A minibinder for a clostridial hydrolase

The site on this hydrolase from Clostridia posed a problem of mixed chemistry. Aromatic and aliphatic side chains, many on loops, lay among glutamates, histidines and exposed backbone, so a binder had to cover greasy surface without stranding polar groups away from water.

Target sequence: MIYFTSDLHFYNKQVPMVGNRIFDSIQEKNEFLIKQWNEVVTPEDEVYLLGDISDGNASETNEILKRLNGTKYLIIGNHDKYLEDSEFDKSLYAWCQPYYILRIKETKFILFHFPIEVWEGYRNDRIHLHGHLHRKKATFEPIRRYEVGVDAHDGRPVSIEEVWDSIKEFHNRNRNISGADF

Starting binder: MKFSKLLKIYKIGDYRIFFIEDNEGKRFLFQYDEKEKEYYPRLFDEDSDDFIDVDKEEVKKFIEKNKKFFQ

The two are predicted to dock like this:
Amino acid sequence: MIYFTSDLHFYNKQVPMVGNRIFDSIQEKNEFLIKQWNEVVTPEDEVYLLGDISDGNASETNEILKRLNGTKYLIIGNHDKYLEDSEFDKSLYAWCQPYYILRIKETKFILFHFPIEVWEGYRNDRIHLHGHLHRKKATFEPIRRYEVGVDAHDGRPVSIEEVWDSIKEFHNRNRNISGADF
Amino acid sequence: MKFSKLLKIYKIGDYRIFFIEDNEGKRFLFQYDEKEKEYYPRLFDEDSDDFIDVDKEEVKKFIEKNKKFFQ
């Protein structure tokens, strides 16, 4: 199974929150995020992380990533500073890239940490997945742009099947707008 | 608003994304279409978590001045 997530912010020193959940400590938030991940992701699964994974140091980030199931691919966010530390175990990610175009059958997913206004094929069937906004609710905008961050998904990685179901709902809601054309 | 730093340039297919900072430390993303040779009229504002309307000529001038510090 393929999953998407972002903005876990492990070891973040601000008020520990995920969406509307408030935790008593940073450690309690970290453990919640690990639990939510491992409940759906198996060792055989793949996870695309759309950035801002940890505000911890290299040692802290190594420890957390070893506890998370599955093969991990990183799309680098604006707060992934542990990547610059020589003590970080880079093998914990299968690769790290600033963006990625994921091809599944006839469809492309444009993976980037930030939302962008347009992308190749945005008027057709190409889908943009992003994080960064910390929105408490995942919703499609007037176009095929979708947030995968933990704040919108109760800490849980979102499956590609869930993304497909959300796209079907988006098409159903916007059918009269797009199909009516004038 | 006055822009002070060009932090990063991303290239995603036919688009460039400029990550910029103003003189108050607020950060923005500004998108350029290389195929149409046009900037998009809106700027992603990290503070408001939304796309905002801007004077794109002002942002273009800032980017033109500063992009020579990137390869």
């Amino acid at each position: 199974m393929i999953y998407f997530t972002s903005d876990l912010h492990f070891y973040n020193k601000q008020v520990p929150m995920v969406g509307n959940r408030i935790f008593d400590s940073i450690q309690e938030k970290n453990e919640f995020l690990i639990k939510q991940w491992n409940e759906v992701v198996t060792p055989e699964d793949e996870v695309y992380l759309l950035g801002d994974i940890s505000d911890g140091n290299a040692s802290e980030t190594n420890e957390i990533l070893k506890r998370l199931n599955g093969t991990k691919y990183l799309i680098i966010g604006n707060h992934d500073k542990y990547l610059e530390d020589s003590e970080f175990d880079k093998s914990l990610y299968a690769w790290c890239q600033p963006y990625y175009i994921l091809r599944i059958k006839e469809t492309k997913f444009i993976l980037f940490h930030f939302p962008i206004e347009v992308w190749e094929g945005y008027r057709n069937d190409r889908i943009h997945l992003h994080g960064h906004l910390h929105r408490k609710k995942a919703t499609f905008e007037p176009i095929r742009r979708y947030e995968v961050g933990v704040d919108a998904h109760d800490g849980r990685p979102v499956s590609i099947e869930e993304v497909w179901d959300s796209i079907k709902e988006f098409h159903n809601r916007n059918r009269n707008i797009s199909g009516a054309d004038f | 608003m006055k822009f002070s730093k060009l932090l990063k340039i991303y290239k995603i297919g036919d688009y460039r994304i400029f990550f910029i900072e103003d003189n108050e430390g607020k950060r923005f993303l500004f998108q350029y279409d290389e195929k149409e040779k046009e900037y998009y009229p809106r700027l992603f504002d990290e503070d408001s978590d939304d796309f905002i309307d801007v004077d794109k000529e002002e942002v273009k001038k800032f980017i033109e001045k500063n992009k020579k510090f990137f390869q």

The 71-residue binder faced the site with strands and their connecting loops. Below, positions up to 71 are the binder's, and all higher numbers are the target's. Every structure and binding effect described here was computed, not measured.

1. I12->Y was predicted to weaken binding relative to the starting design. On strand 1, the isoleucine had rested against target Y99 and F112. The candidate could not be placed reliably, so it was only an inference that tyrosine was too bulky or polar for that spot.

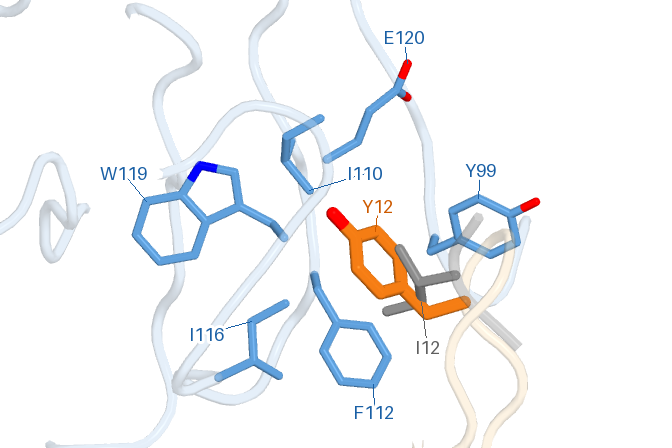
I12->Y near target Y99, F112 and I116, with the old side chain in gray, the new one in orange and target residues in blue. In every panel, a dashed line is a polar contact in that particular model; only those that persist from model to model count as bonds in the text.

2. K11->W + Q31->M underperformed in silico. K11 on strand 1 had only grazed target Y99, whereas Q31 on strand 3 had hydrogen-bonded to the backbone of E117 and V118. Methionine could not replace those amide bonds, a plausible cost, but with no dependable structure the tryptophan remained equally suspect.

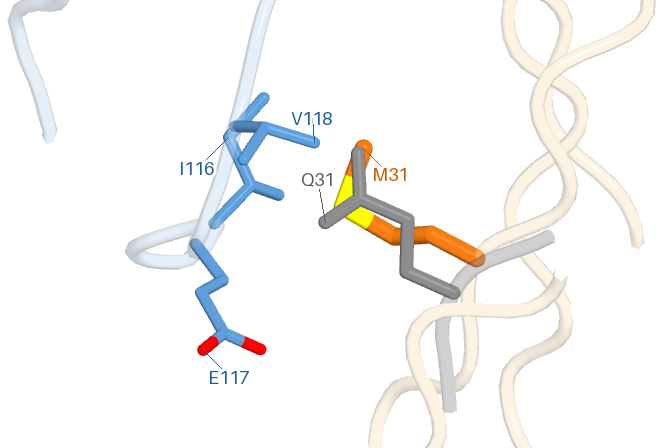
Q31->M beside target I116, E117 and V118.

3. With Y10->G + F44->E, the modelled interaction got weaker. Y10 on strand 1 had covered target P98 and F112, and F44 on strand 5 had lain against P115, H132 and L133. The new binding mode was uncertain, but removing both rings presumably sacrificed nonpolar packing.

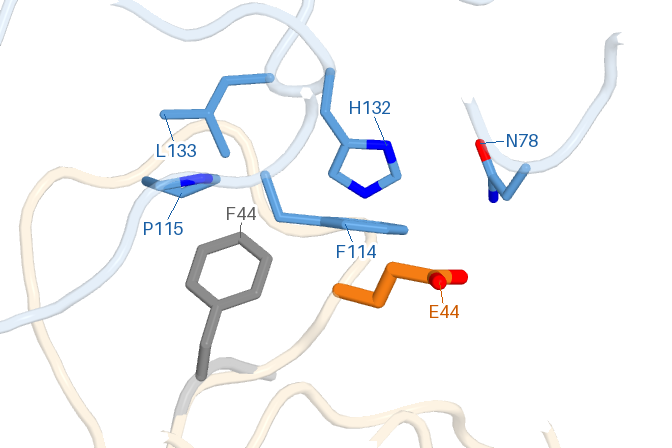
F44->E laid onto the earlier design's pose, near target P115, H132 and L133.

4. Y10->E + I12->M weakened predicted binding. The original pair had shared target F112 and reached P98 and Y99, respectively. A carboxylate and a flexible methionine probably suited these rings less well, although no trustworthy complex emerged to show it.

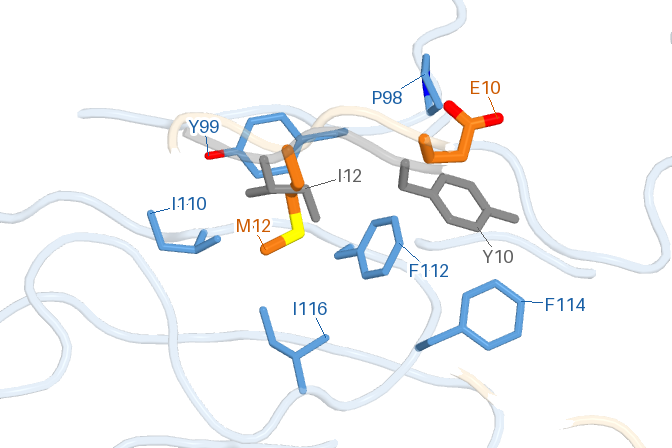
Y10->E + I12->M facing target P98, Y99 and F112.

5. Y15->G + Q31->V underperformed in silico, leaving the starting design as the incumbent. Y15 on strand 2 had leaned on target V118 and W119. Glycine offered no side chain for that job, and valine lacked the hydrogen-bonding amide of Q31. Either loss could have mattered, and the candidate's placement was unresolved.

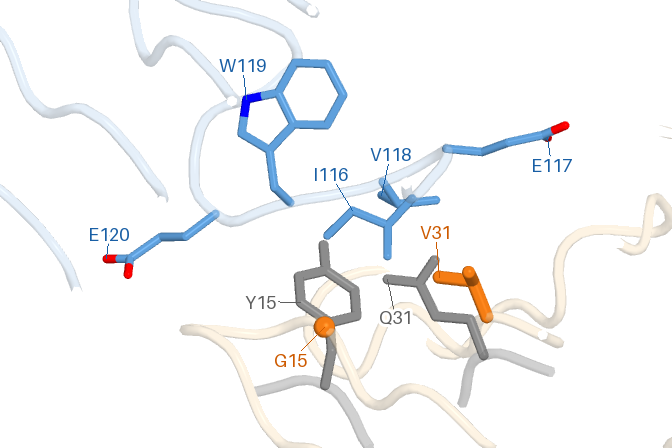
Y15->G + Q31->V around target E117, V118 and W119.

6. Y40->V was predicted to strengthen binding, and this candidate became the incumbent. The loop position touched target E117 and V118 both before and after, so the contacts did not explain the gain. Perhaps a compact side chain provided the useful packing without a large ring to accommodate.

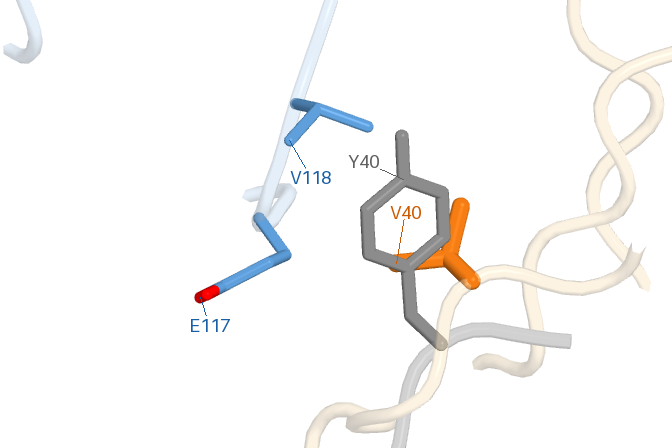
Y40->V against target E117 and V118.

7. F51->N made the modelled interaction weaker than the new incumbent's. On strand 6, phenylalanine had spanned target P115, I116, E117 and R145, while asparagine reached only E117, to which it hydrogen-bonded. Elsewhere, binder Y15 and F19 gained packing against E120 and F114, respectively, and E46 lost its bond to N78. The new contacts apparently did not repay the loss of a broad aromatic face.

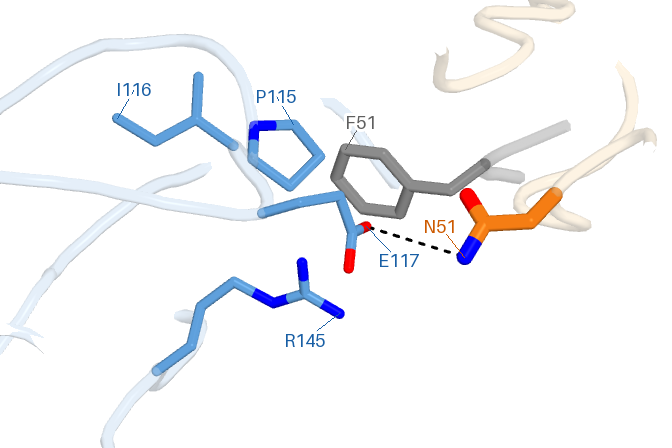
F51->N among target P115, I116, E117 and R145.

8. F44->Y underperformed the incumbent in silico. Both rings sat against target P115, H132 and L133, leaving no obvious cause in the contacts. One possibility was that the added hydroxyl shed water without finding a partner.

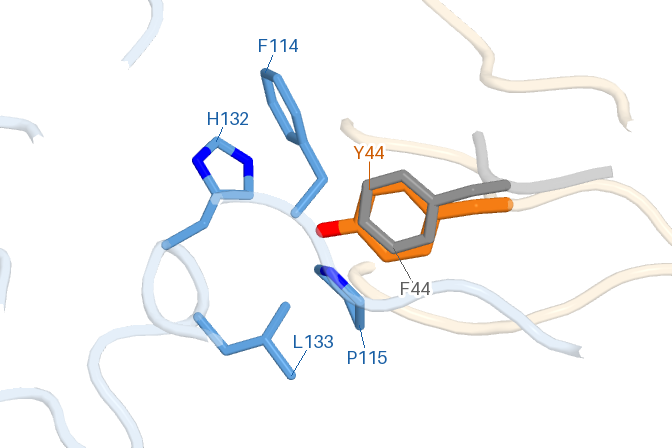
F44->Y beside target P115, H132 and L133.

9. G13->W + F51->I was predicted to weaken binding greatly. The loop glycine had just brushed target I101 and E120, and tryptophan might have crowded them or strained the loop. Isoleucine, meanwhile, probably could not match the reach of F51. No reliable arrangement was found to distinguish these explanations.

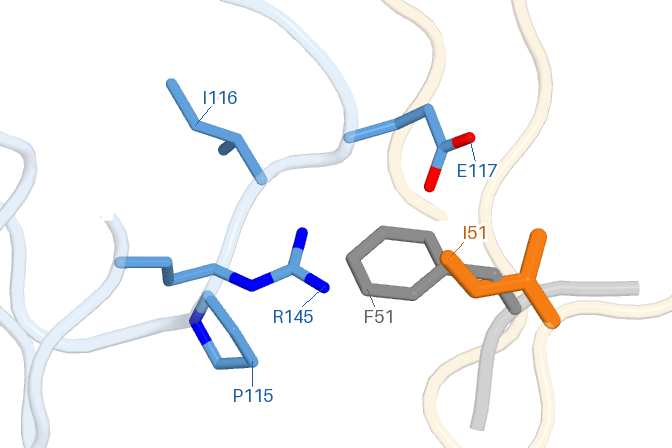
F51->I superimposed on the earlier design's pose, with target P115, I116, E117 and R145.

10. After R42->M + E46->I, both in loops, the modelled interaction was weaker. Methionine still touched target E117 but lost arginine's salt bridge to it. Position 46 exchanged a hydrogen bond to N78 and contact with H132 for packing against F114. The missing charge pair was a reasonable suspect, though neither mutation was tested alone.

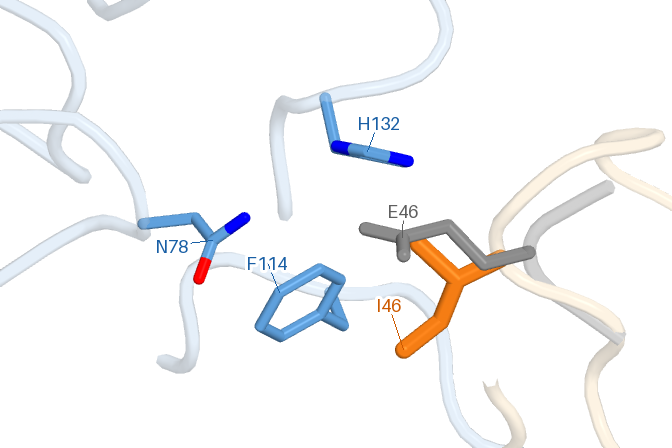
E46->I near target N78, F114 and H132.

11. F19->I + F44->Y underperformed by a wide margin in silico and gave no convincing complex. F19 on strand 2 had made only marginal contact with target F114. Because F44->Y alone had cost less, F19->I seemed to add harm, possibly by disturbing the binder's own packing.

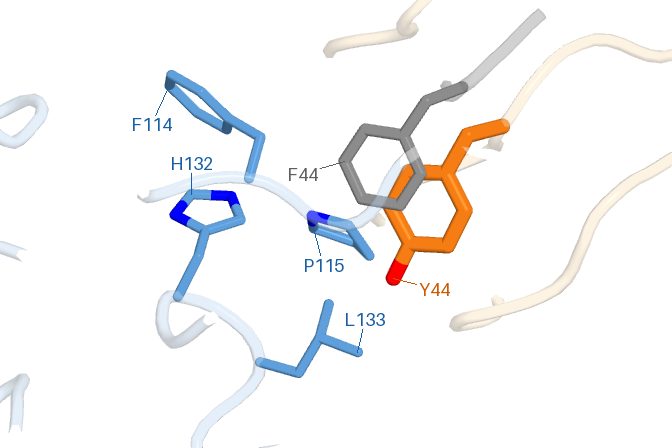
F44->Y with target F114, P115, H132 and L133.

12. With K11->R + I17->M, predicted binding became much weaker. K11 had bonded to target Y99 through its own backbone, something arginine could in principle preserve. I17 on strand 2 had nestled against I116, where a branched side chain may have fitted better than methionine. The new geometry was too uncertain to assign blame.

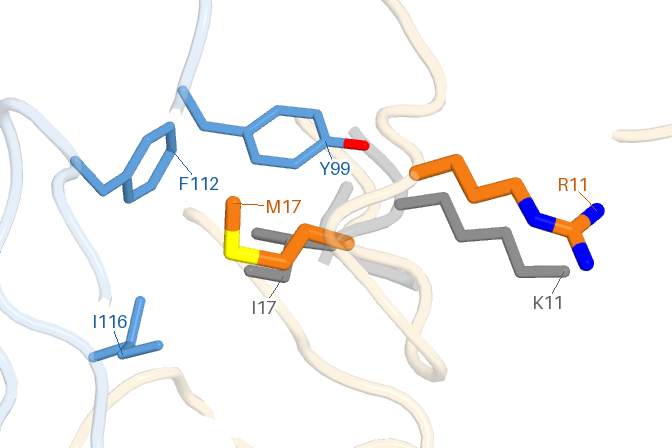
K11->R + I17->M overlaid on the earlier design's pose, near target Y99, F112 and I116.

13. Y15->I + D49->K outperformed the incumbent in silico, and both mutations were carried forward with V40. Isoleucine kept the contacts with target V118 and W119, while lysine on strand 6 stayed against L133 and added a hydrogen bond to the H132 backbone. Binder I12 now reached I101, and I17 and L29 reached F112, although R42 lost its packing against E117, and E46 its N78 bond and H132 packing. Lysine's long reach and hydrogen-bond donor may have helped, as may closer seating of the strands, but the two mutations shared the credit.

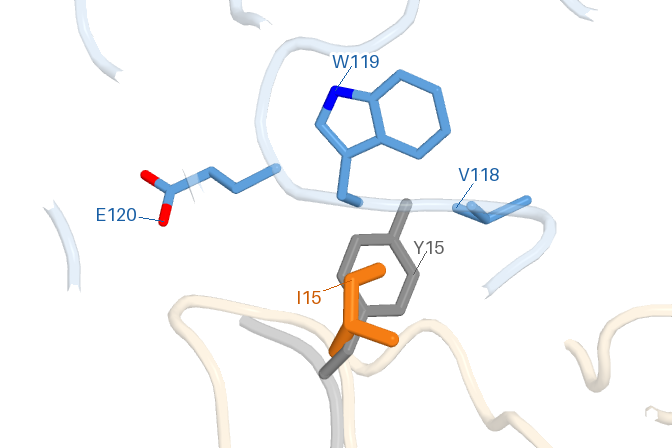
Y15->I beside target V118, W119 and E120.

14. Y10->F + F44->Y was predicted to weaken binding. Both rings kept their partners, while binder F19 gained contact with target F112 and F114, and L29 lost F112. These shifts offered no clear explanation. The result fitted the earlier penalty for tyrosine at 44 and left the effect of Y10->F unknown.

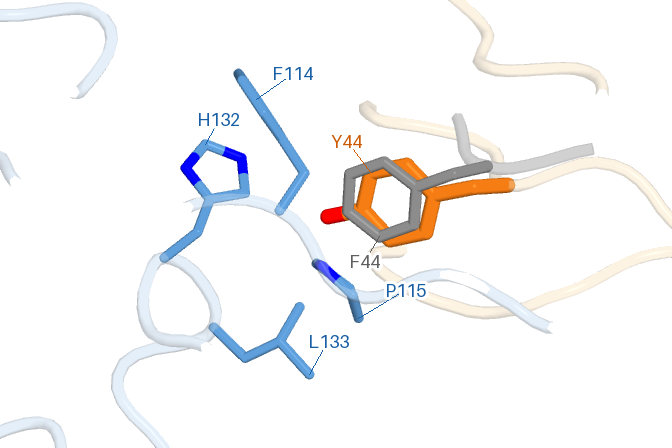
F44->Y facing target P115, H132 and L133.

15. D14->Y + E46->I made the modelled interaction stronger, and both were kept. The loop aspartate had sat close to target E120, like charge against like. Tyrosine instead lay against E120, bonded to it through its own backbone, and hydrogen-bonded to the G121 backbone. I46 met F114 and made a main-chain bond to H132. Binder Y10 also gained Y99 and F19 gained F112 and F114, while L29 lost F112. Relief of repulsion plausibly contributed, but E46->I had now appeared in both a losing and a winning pair, so its own value remained open.

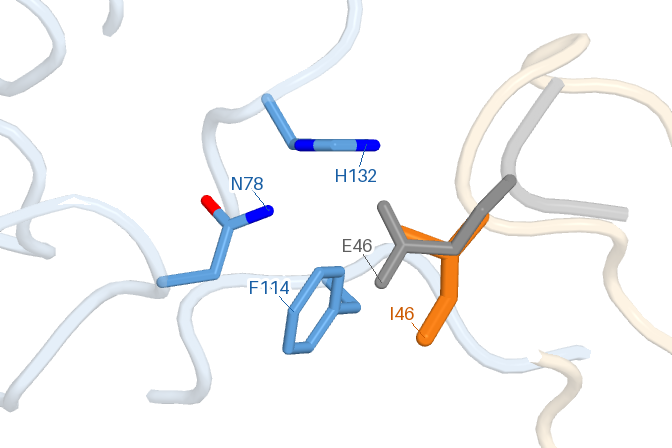
E46->I alongside target N78, F114 and H132.

The best design therefore carried D14->Y + Y15->I + Y40->V + E46->I + D49->K. It far outperformed the start in silico, and its interface was predicted with confidence.

Final binder: MKFSKLLKIYKIGYIRIFFIEDNEGKRFLFQYDEKEKEYVPRLFDIDSKDFIDVDKEEVKKFIEKNKKFFQ

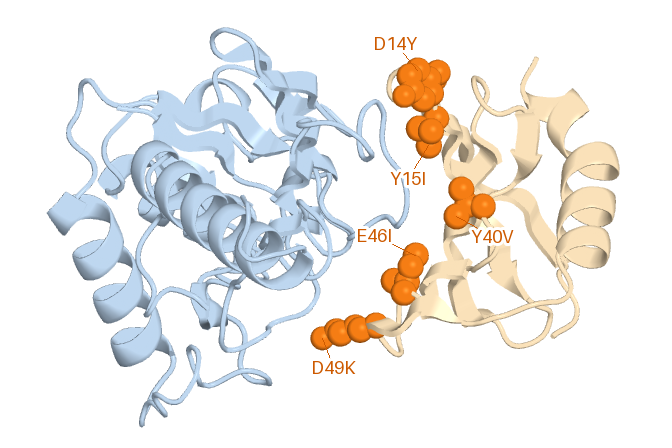
The whole final complex, with the target in pale blue, the binder in pale orange and side chains that differ from the start as orange spheres.

Overall, the predictions favored a broad nonpolar face with well-placed polar groups. Binder Y10, I12, I17, F19 and L29 covered the target surface formed by P98, Y99, I101, F112, F114 and I116. Phenylalanines at 44 and 51 both met P115 and extended the cover to L133 and R145. Compact branched residues sufficed at 15 and 40, beside target V118, and isoleucine was accommodated at 46, beside F114. The favored polar set was glutamine at 31 for the target backbone, arginine at 42 for E117, lysine at 49 near H132 and L133, and neutral tyrosine rather than an acid at 14, next to E120.

The clearest things to avoid, from single mutations, were tyrosine at 12 or 44 and asparagine at 51. Paired mutations argued more tentatively against glycine or acids at the nonpolar positions, a bulky residue at 13, reshaping 17 or 19, and giving up the polar groups at 31 and 42.